Q: A glycine leaves a gap among the side chains of a helix at this site. The target is a type II toxin-antitoxin system HicB family antitoxin from Lachnospiraceae, and the binder is an antibody Fv.

Target: MEKGNCYIYPAILTYEPQQEISVVFPDLNCATSGVDEKDAINSARELLECVLCGLKADNEDIPKPTNISDIKLKSNEKAVLIDFKC

Starting binder: VH: EVQLLESGGGVVQPGGSLRLSCAASGFTFSYSAMNWVRQAPGRGLEWVSAIGGSGGSTYYADSVKGRFTISRDNSKNTLYLQMNSLRAEDTAVYYCAKGKITLVGGYIYIGFFYWGQGTLVTVSS VL: DIVMTQSPLSLPVTPGEPASISCRSSQSPLNELIKLNLDWYLQKPGQSPQLLIYLASNRASGVPDRFSGSGSGTDFTLKISRVEAEDVGVYYCMQSDFRSYTFGQGTRLEIK

This is the structural model for those sequences.
């Protein structure tokens, strides 16, 4: 794990009745889910770590994060910032 | 070039323990999530365990939770699987597998691009 | 937990003829991006598995164009337009939600 790096990306949580919470990173086009909000956020952080480390390992460009204030949300969606830090 | 070499397999009694190793080279080991996948003789593939690049996140199939522990030593480029309380159904060839994470048409992909040759574990009385 | 069910489990094929293998997921994932993370692997006799198709439809490096993958929802298909002797082996689908990985039971392709 690289020291001193902090990565922050917006994620969109989608809430559907009687379903798990879906989490999407619009800048990375990847997704995960959780049984509740705490689990969904934890799963999103783990996914973010995996993706960013993998892109570094292959020397691929890392997409820039979108400003969270620019994200258009539906009524059943919530935007959160997901951070990953050494 | 990516190379993965498993070792540590052998014959063990039920209830015994073994530790498998996977020596890795040809990539930045500490950046890569690593996996163990097994295959019982004449049977299909079964994912066993995964570990994140730092070693902080670990995941297990239900069939091995509480008995197996995945770990890594990033200073030695080595992945481990500690197998305790072994059972006959744990008999299998154990593969070390590395995922590659890449953007394909803007999509993140995570899959097993690289596999070792496997090491055989036999649990028999 | 996701269960991946392959059909058929045994597939004898005459060389030069097409082959088709289906893979069905027991759950419809909440997000289409998770559904797309479906792989096909080939394990030739005496060898380690090798990646054949990723993201449902993308061929891995070195895979001939006679192999194709498709699918939507919970149903995925691997097709071989003309089977060759070197295609013998066991084909596995696999789906991942990043935190766990689930293989299908395998389809044994044999030359009749």
């Amino acid at each position: 794990m690289e020291k001193g790096n902090c990565y922050i990306y917006p994620a969109i949580l989608t809430y559907e009745p009687q379903q798990e919470i879906s989490v999407v990173f619009p800048d990375l086009n990847c997704a995960t889910s959780g049984v509740d909000e705490k689990d969904a956020i934890n799963s999103a952080r783990e996914l973010l770590e995996c993706v960013l480390c993998g892109l570094k390992a292959d020397n691929e460009d890392i997409p820039k994060p979108t400003n969270i204030s620019d994200i258009k949300l539906k009524s059943n969606e919530k935007a959160v910032l997901i951070d990953f830090k050494c | 070039e990516v190379q993965l070499l498993e070792s540590g397999g052998g014959v063990v009694q039920p209830g015994g323990s073994l530790r498998l190793s996977c020596a890795a080279s040809g990539f930045t080991f500490s950046y890569s999530a690593m996996n163990w996948v097994r295959q019982a003789p004449g049977r299909g593939l079964e994912w066993v365990s995964a570990i994140g690049g730092s070693g902080g996140s670990t995941y297990y199939a239900d069939s091995v939770k509480g008995r197996f522990t995945i770990s890594r030593d990033n200073s030695k480029n080595t992945l481990y699987l500690q197998m305790n309380s072994l059972r006959a159904e744990d008999t299998a060839v154990y593969y070390c597998a590395k995922g590659k994470i890449t953007l394909v048409g803007g999509y993140i992909y995570i899959g097993f691009f690289y596999w070792g040759q496997g090491t055989l574990v036999t649990v028999s009385s | 937990d996701i269960v991946m069910t392959q059909s058929p489990l045994s597939l004898p094929v005459t060389p030069g003829e097409p082959a088709s293998i289906s893979c069905r997921s027991s759950q419809s994932p909440l997000n289409e991006l998770i559904k797309l993370n479906l792989d096909w692997y080939l394990q030739k006799p005496g060898q380690s598995p090798q990646l054949l198709i990723y993201l449902a439809s993308n061929r891995a490096s070195g895979v001939p164009d006679r192999f194709s993958g498709s699918g939507s929802g919970t149903d995925f298909t691997l097709k071989i337009s003309r089977v060759e002797a070197e295609d013998v082996g066991v084909y596995y689908c696999m789906q991942s939600d990043f935190r766990s990985y689930t293989f299908g039971q395998g389809t044994r392709l044999e030359i009749k």

How do they meet?

A: Every structure and binding outcome here is a computed prediction, with no experimental measurement behind it. H: and L: mark the binder's heavy and light chains, target residues have no prefix, and numbering is sequential along each chain.

The glycine is G54, and H:I101 of CDR-H3 lies against it, C50 and V51. Along the same helix, L:F98 meets E46, L47 and C50, while H:Y31 covers C53, K56 and A57. CDR-L1 reaches the strands around S22 and A31.

Q: What happens with H:L103→F and L:F98→V?

A: The variant scores below the starting design. Originally H:L103 rests on L55 and L:F98 on the helix, but the variant cannot be placed reliably. Enlarging one hydrophobic side chain while shrinking another may spoil the fit.

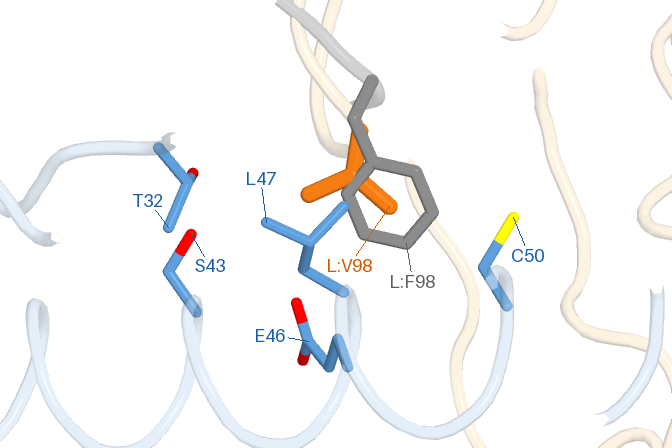
L:F98→V near E46, L47 and C50, with the old side chain gray, the new one orange and target residues blue. The close-ups each come from a single predicted structure, whose polar contacts are dashed; the text follows the consensus of the predictions, so the two can differ.

Q: And H:S30→G with H:Y31→R, in CDR-H1?

A: They score level with the start, which remains the parent sequence. H:G30 gives up a marginal contact with M1. H:R31 still covers C53, K56 and A57, probably using its aliphatic stem, but brings positive charge close to K56.

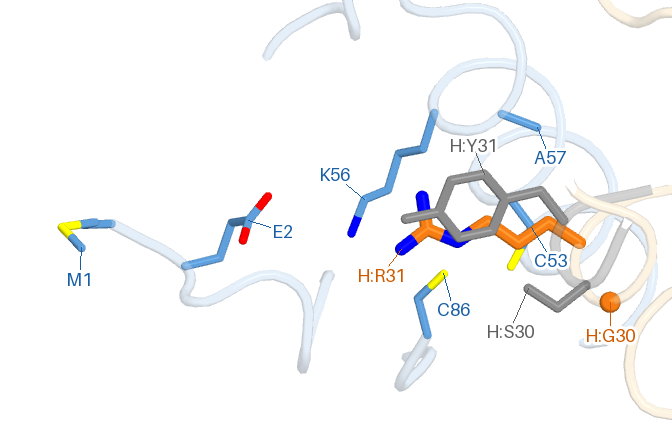
H:Y31→R and H:S30→G with M1, C53, K56 and A57.

Q: What about H:Y31→L with L:N31→H?

A: This pair comes out ahead in the prediction and is carried forward. Leucine covers the same helix patch as tyrosine with less bulk. L:H31 trades a hydrogen bond to S22 for packing against V24. Either substitution could be responsible.

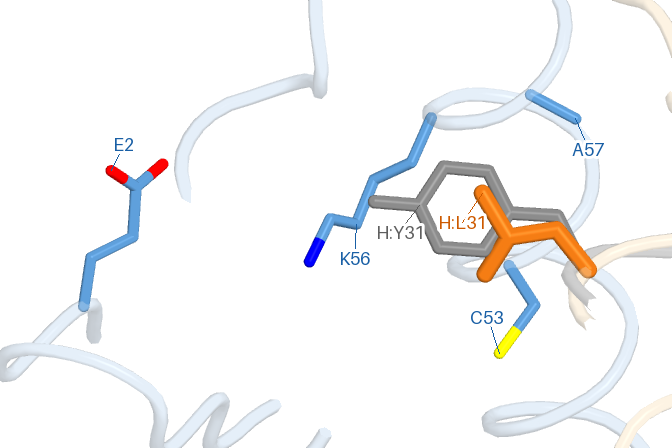
H:Y31→L beside C53, K56 and A57.

Q: How do H:I108→D and L:I34→V fare?

A: They score far below the parent sequence, and no dependable pose emerges. H:I108 sits against nonpolar L28, C30 and V51, whereas L:I34 only grazes A31. The likelier culprit is aspartate, since removing a carboxylate from water is costly, though the two are not tested separately.

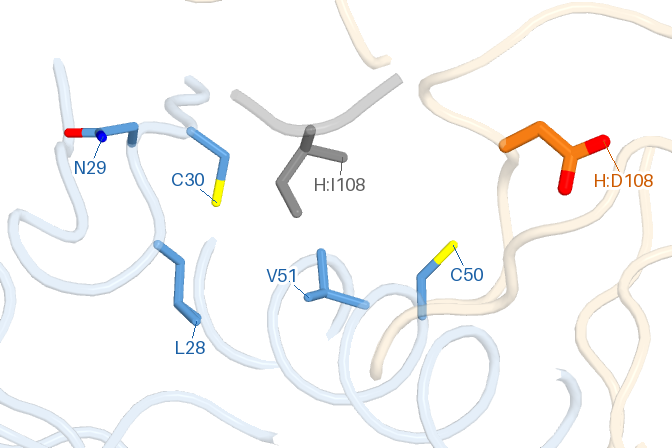
H:I108→D, overlaid on the parent pose, near L28, C30 and V51.

Q: What comes of H:I101→L, H:Y107→G and L:L30→S?

A: Together they are predicted to destabilize the complex greatly. H:L101 leaves C50 and reaches L55 and D58. H:G107 loses the tyrosine's packing on N29, and the neighboring backbone hydrogen bond from H:G106 to N29 disappears. L:S30, like the leucine before it, makes only faint contact. The pattern suggests a displaced CDR-H3.

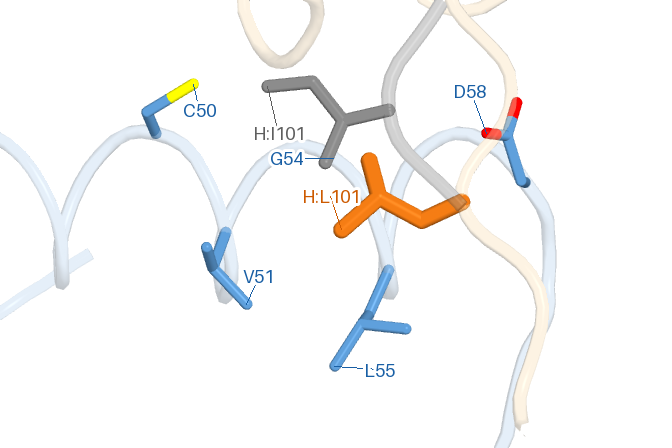
H:I101→L among C50, V51, G54, L55 and D58.

Q: And H:I101→V with L:S96→G?

A: That variant outperforms in silico and becomes the parent sequence. Valine retains isoleucine's beta branch and its contacts with C50, V51 and G54. Neither L:S96 nor L:G96 holds a steady target contact. Elsewhere L:L30 gains packing on Q19 and E20, and L:L33 on N29, so the benefit may be indirect.

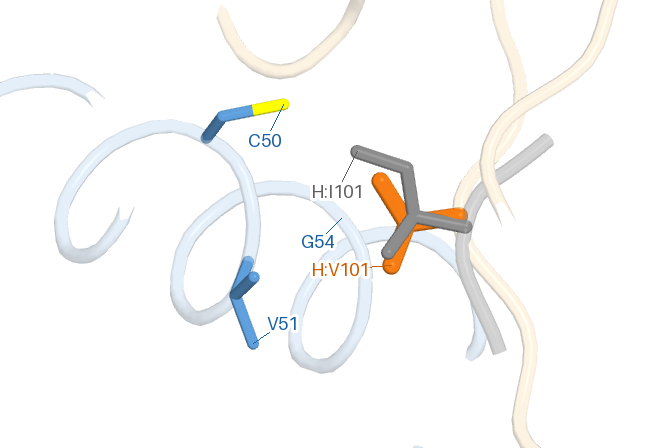
H:I101→V against C50, V51 and G54.

Q: What do H:G52→S, H:T102→S and L:L30→V do?

A: They score above the parent sequence, and all are kept. H:S52 now brushes E49, and H:S102 brushes L55 as well as E60. L:V30 stays on S22 but lets go of Q19 and E20. These contacts do not readily explain the gain.

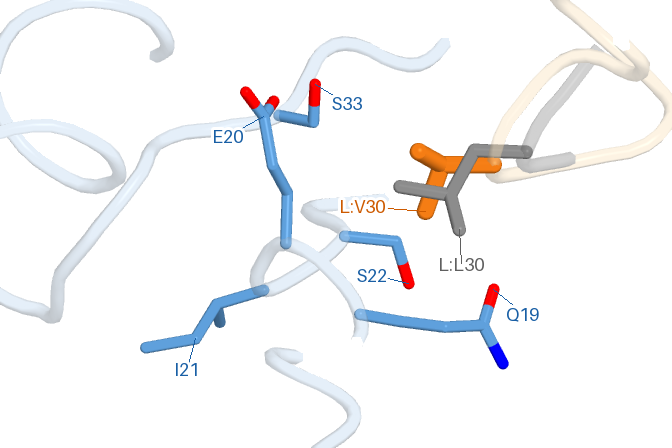
L:L30→V near Q19, E20 and S22.

Q: Suppose H:L31→Y, H:V101→I and L:V30→L restore the starting residues?

A: The combination comes out behind in the prediction. H:Y31 covers the same patch, H:I101 lacks valine's contact with C50, and L:L30 moves from S22 to Q19 and E20. H:I108 also loses C30. All three side chains grow, so their combined bulk may seat the loops less well.

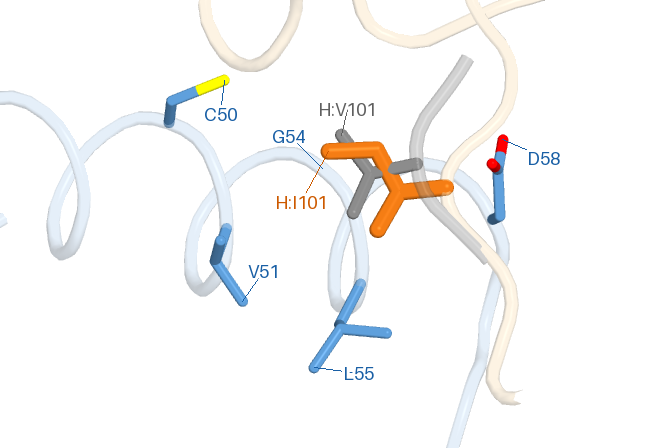
H:V101→I beside C50, V51, G54 and L55.

Q: How about H:I110→M with L:F98→H?

A: The prediction is about even, so the parent sequence stands. Methionine turns glancing contacts with L47 and C50 into packing. Histidine keeps a ring against E46 and L47 and adds hydrogen bonds to S43. New hydrogen bonds often just replace those made with water, which may limit their value here.

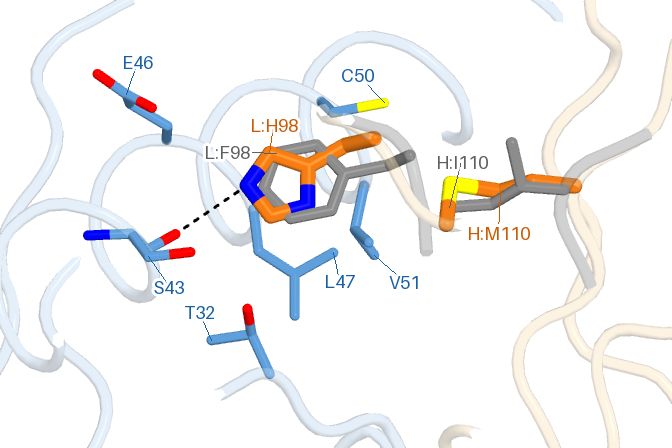
L:F98→H and H:I110→M with S43, E46, L47 and C50.

Q: What follows from H:S57→T and H:K98→R?

A: They are predicted to stabilize the complex, and both enter the parent sequence. H:T57 lies on E46 as serine does. Where H:K98 hardly reaches D58, arginine forms a salt bridge to it. H:K100 also pairs with D58, and H:T28 settles on A57. Charge pairing at this acidic end of the helix is a plausible source of the gain.

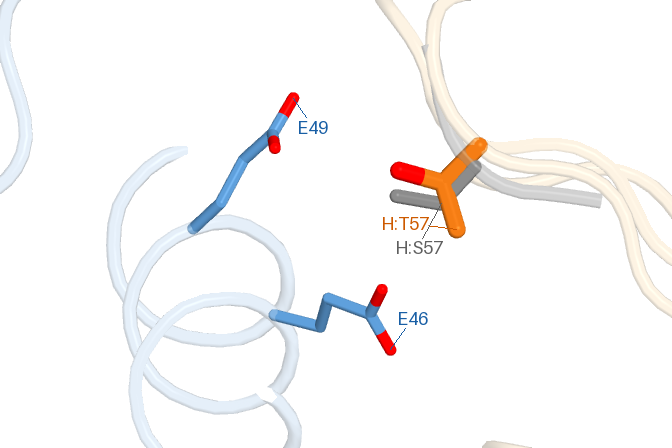
H:S57→T near E46 and E49.

Q: And H:T28→G, H:Y59→R and H:G106→R?

A: This variant falls far behind in the prediction. H:G28 nearly loses A57, H:R59 replaces a hydrogen bond to E46 with a salt bridge, and H:R106 keeps the backbone bond to N29. H:L103 also comes off P63. Lost packing or loop strain may outweigh the added charge pairing, but the contacts leave the size of the drop unexplained.

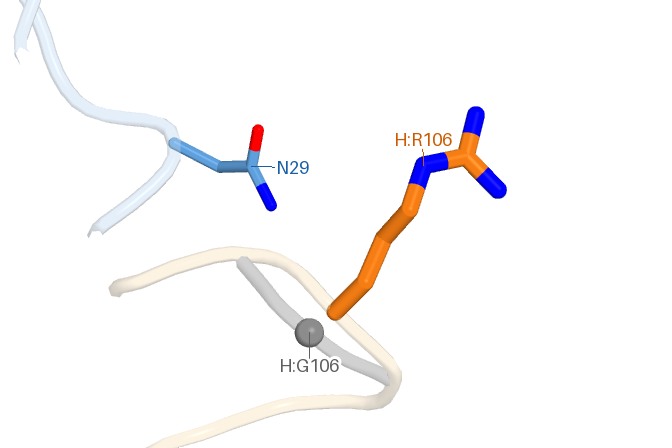
H:G106→R beside N29.

Q: What about H:R98→K with H:G106→S?

A: It underperforms in silico. H:S106 keeps the backbone bond to N29 and adds another hydrogen bond there. However, H:K98 and H:K100 both lack the salt bridge to D58, and H:T28 leaves A57. This mirrors what arrives with H:R98 and supports its role, although replacing the glycine may carry its own cost.

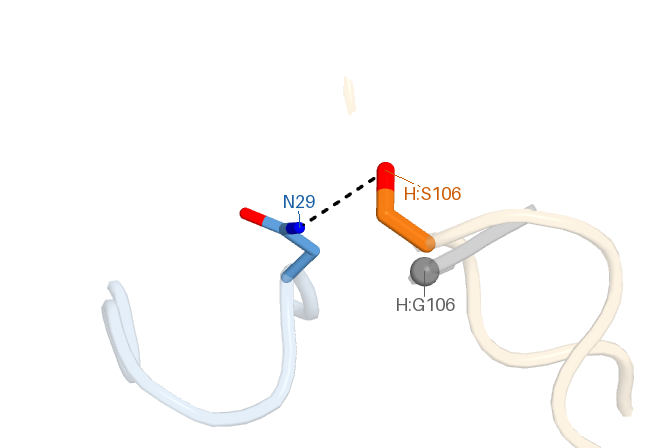
H:G106→S next to N29.

Q: How do H:Y107→L and L:F98→D turn out?

A: The pair is predicted to destabilize the complex severely. H:L107 only skims N29, where tyrosine packs. L:D98 hydrogen-bonds to T32 and the L47 backbone, but puts a negative charge beside E46. Repulsion and the loss of both aromatic rings probably outweigh those bonds.

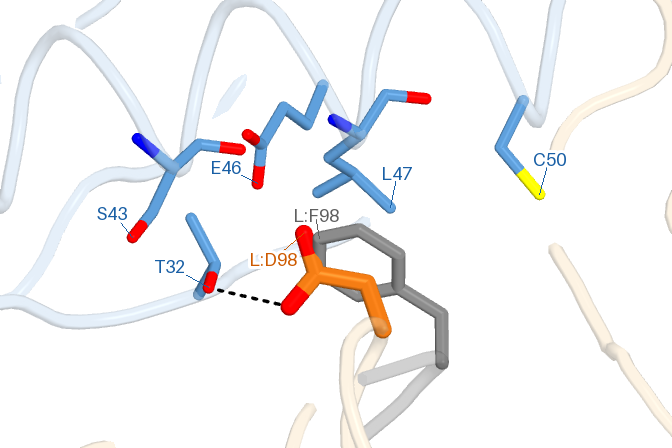
L:F98→D among T32, E46 and L47.

Q: What is the effect of H:L31→Q, H:L103→I and L:V30→G?

A: They score below the parent sequence. H:Q31 still covers C53, K56 and A57, and H:I103 keeps P63 while adding L55. The visible loss is at L:G30, which gives up valine's packing on E20 and S22. That, or glutamine's polarity, could account for the result.

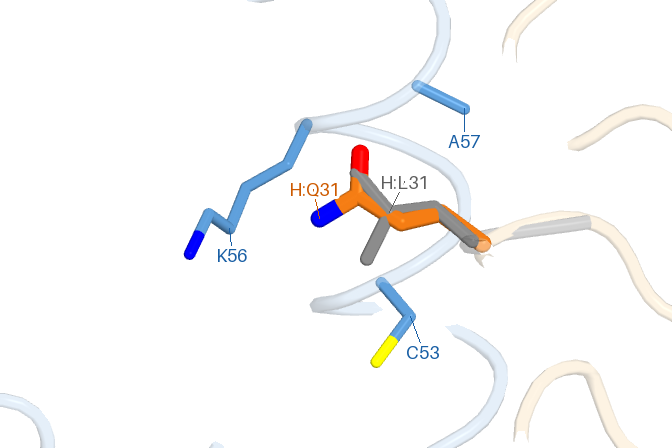
H:L31→Q against C53, K56 and A57.

Q: And H:Y59→W, H:L103→G and L:F98→L?

A: The variant underperforms by a wide margin in silico. H:W59 keeps a hydrogen bond to E46 and packs there, and L:L98 lies on L47 and C50 but leaves E46. H:G103 loses P63, while H:V101 loses C50 and H:I108 loses C30. Salt bridges from L:R99 to D39 and E46 apparently cannot make up for the lost packing.

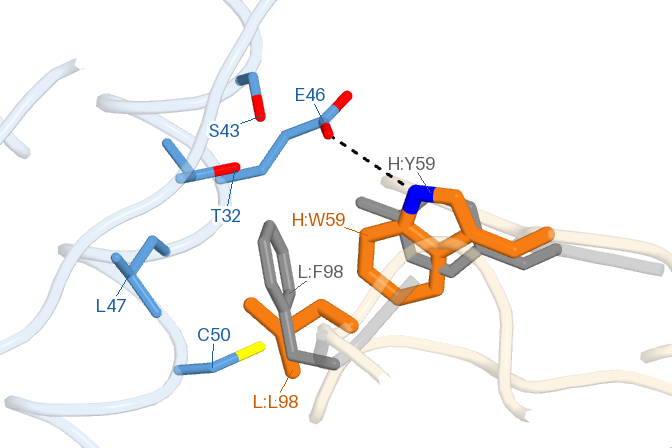
L:F98→L and H:Y59→W near E46, L47 and C50.

Q: What happens with H:T28→F and L:I34→W?

A: They roughly tie with the parent sequence and are not kept. H:F28 meets A57 as threonine does. L:W34 exchanges T32 for C30, keeps A31 and hydrogen-bonds to its backbone. Meanwhile H:Y107 loses N29 and H:I108 loses L55, so gains and losses may cancel.

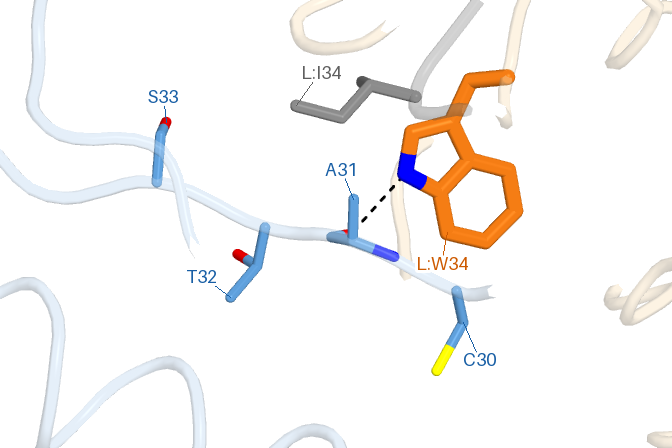
L:I34→W beside C30, A31 and T32.

Q: How about H:T57→S, H:F113→L and L:I34→L?

A: They come out ahead in the prediction and are adopted. H:S57 stays on E46, neither H:F113 nor H:L113 steadily touches the target, and L:L34 keeps A31 but drops T32. Elsewhere H:Y59 gains packing on E46, H:S102 hydrogen-bonds to E60, and L:L33 shifts from C30 to V24. The benefit may lie in these adjustments.

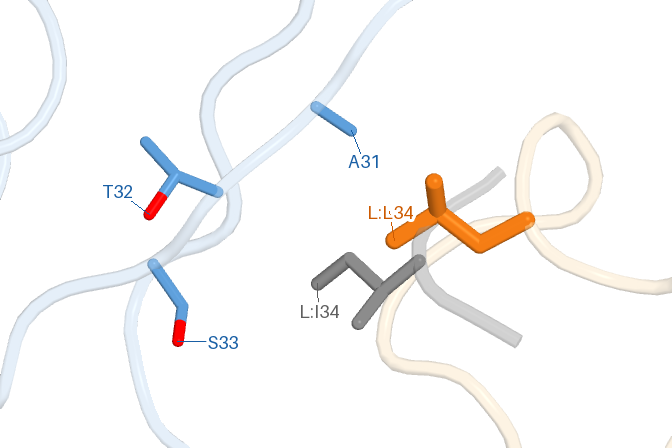
L:I34→L near A31, T32 and S33.

Q: Which design is best overall?

A: That last variant, which scores far above the start and has a confidently modelled interface. It carries H:Y31→L, H:G52→S, H:K98→R, H:I101→V, H:T102→S, H:F113→L, L:L30→V, L:N31→H, L:I34→L and L:S96→G.

Final binder: VH: EVQLLESGGGVVQPGGSLRLSCAASGFTFSLSAMNWVRQAPGRGLEWVSAISGSGGSTYYADSVKGRFTISRDNSKNTLYLQMNSLRAEDTAVYYCARGKVSLVGGYIYIGFLYWGQGTLVTVSS VL: DIVMTQSPLSLPVTPGEPASISCRSSQSPVHELLKLNLDWYLQKPGQSPQLLIYLASNRASGVPDRFSGSGSGTDFTLKISRVEAEDVGVYYCMQGDFRSYTFGQGTRLEIK

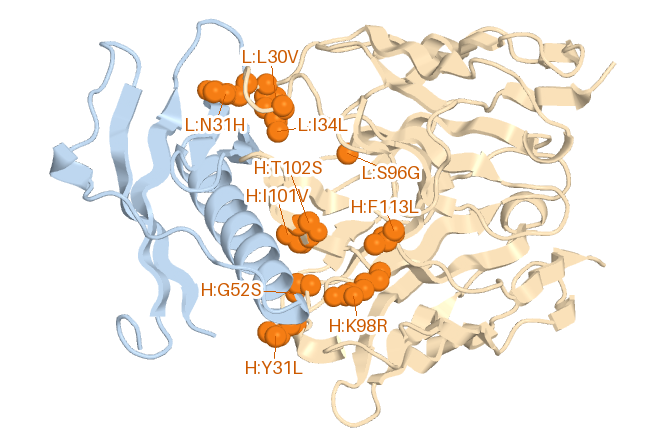
The final complex, with the target pale blue, the binder pale orange and side chains that differ from the start as orange spheres.

Q: So what does this target want from a binder?

A: The substitutions come in groups, so preferences at single positions are inferences. The predictions favor a hydrophobic CDR-H3 center: compact H:V101 over V51, G54 and L55, H:I108 against L28, C30, V51 and L55, and H:L103 on P63. Along the helix, they favor an uncharged ring such as L:F98 over E46 and L47, and a moderate nonpolar side chain such as H:L31 by C53, K56 and A57. On the strands, L:H31, L:L33 and L:L34 cover V24, N29 and A31.

Around that center, they favor partners for the acidic residues: H:R98 and H:K100 for D58, H:K100 and H:S102 for E60, H:Y59 for E46 and H:S54 for E49. They disfavor variants that put aspartate in place of H:I108 or L:F98, strip packing side chains down to glycine, or replace H:G106 or H:Y107 beside N29. Extra polar contacts do not appear to compensate when the central packing is lost.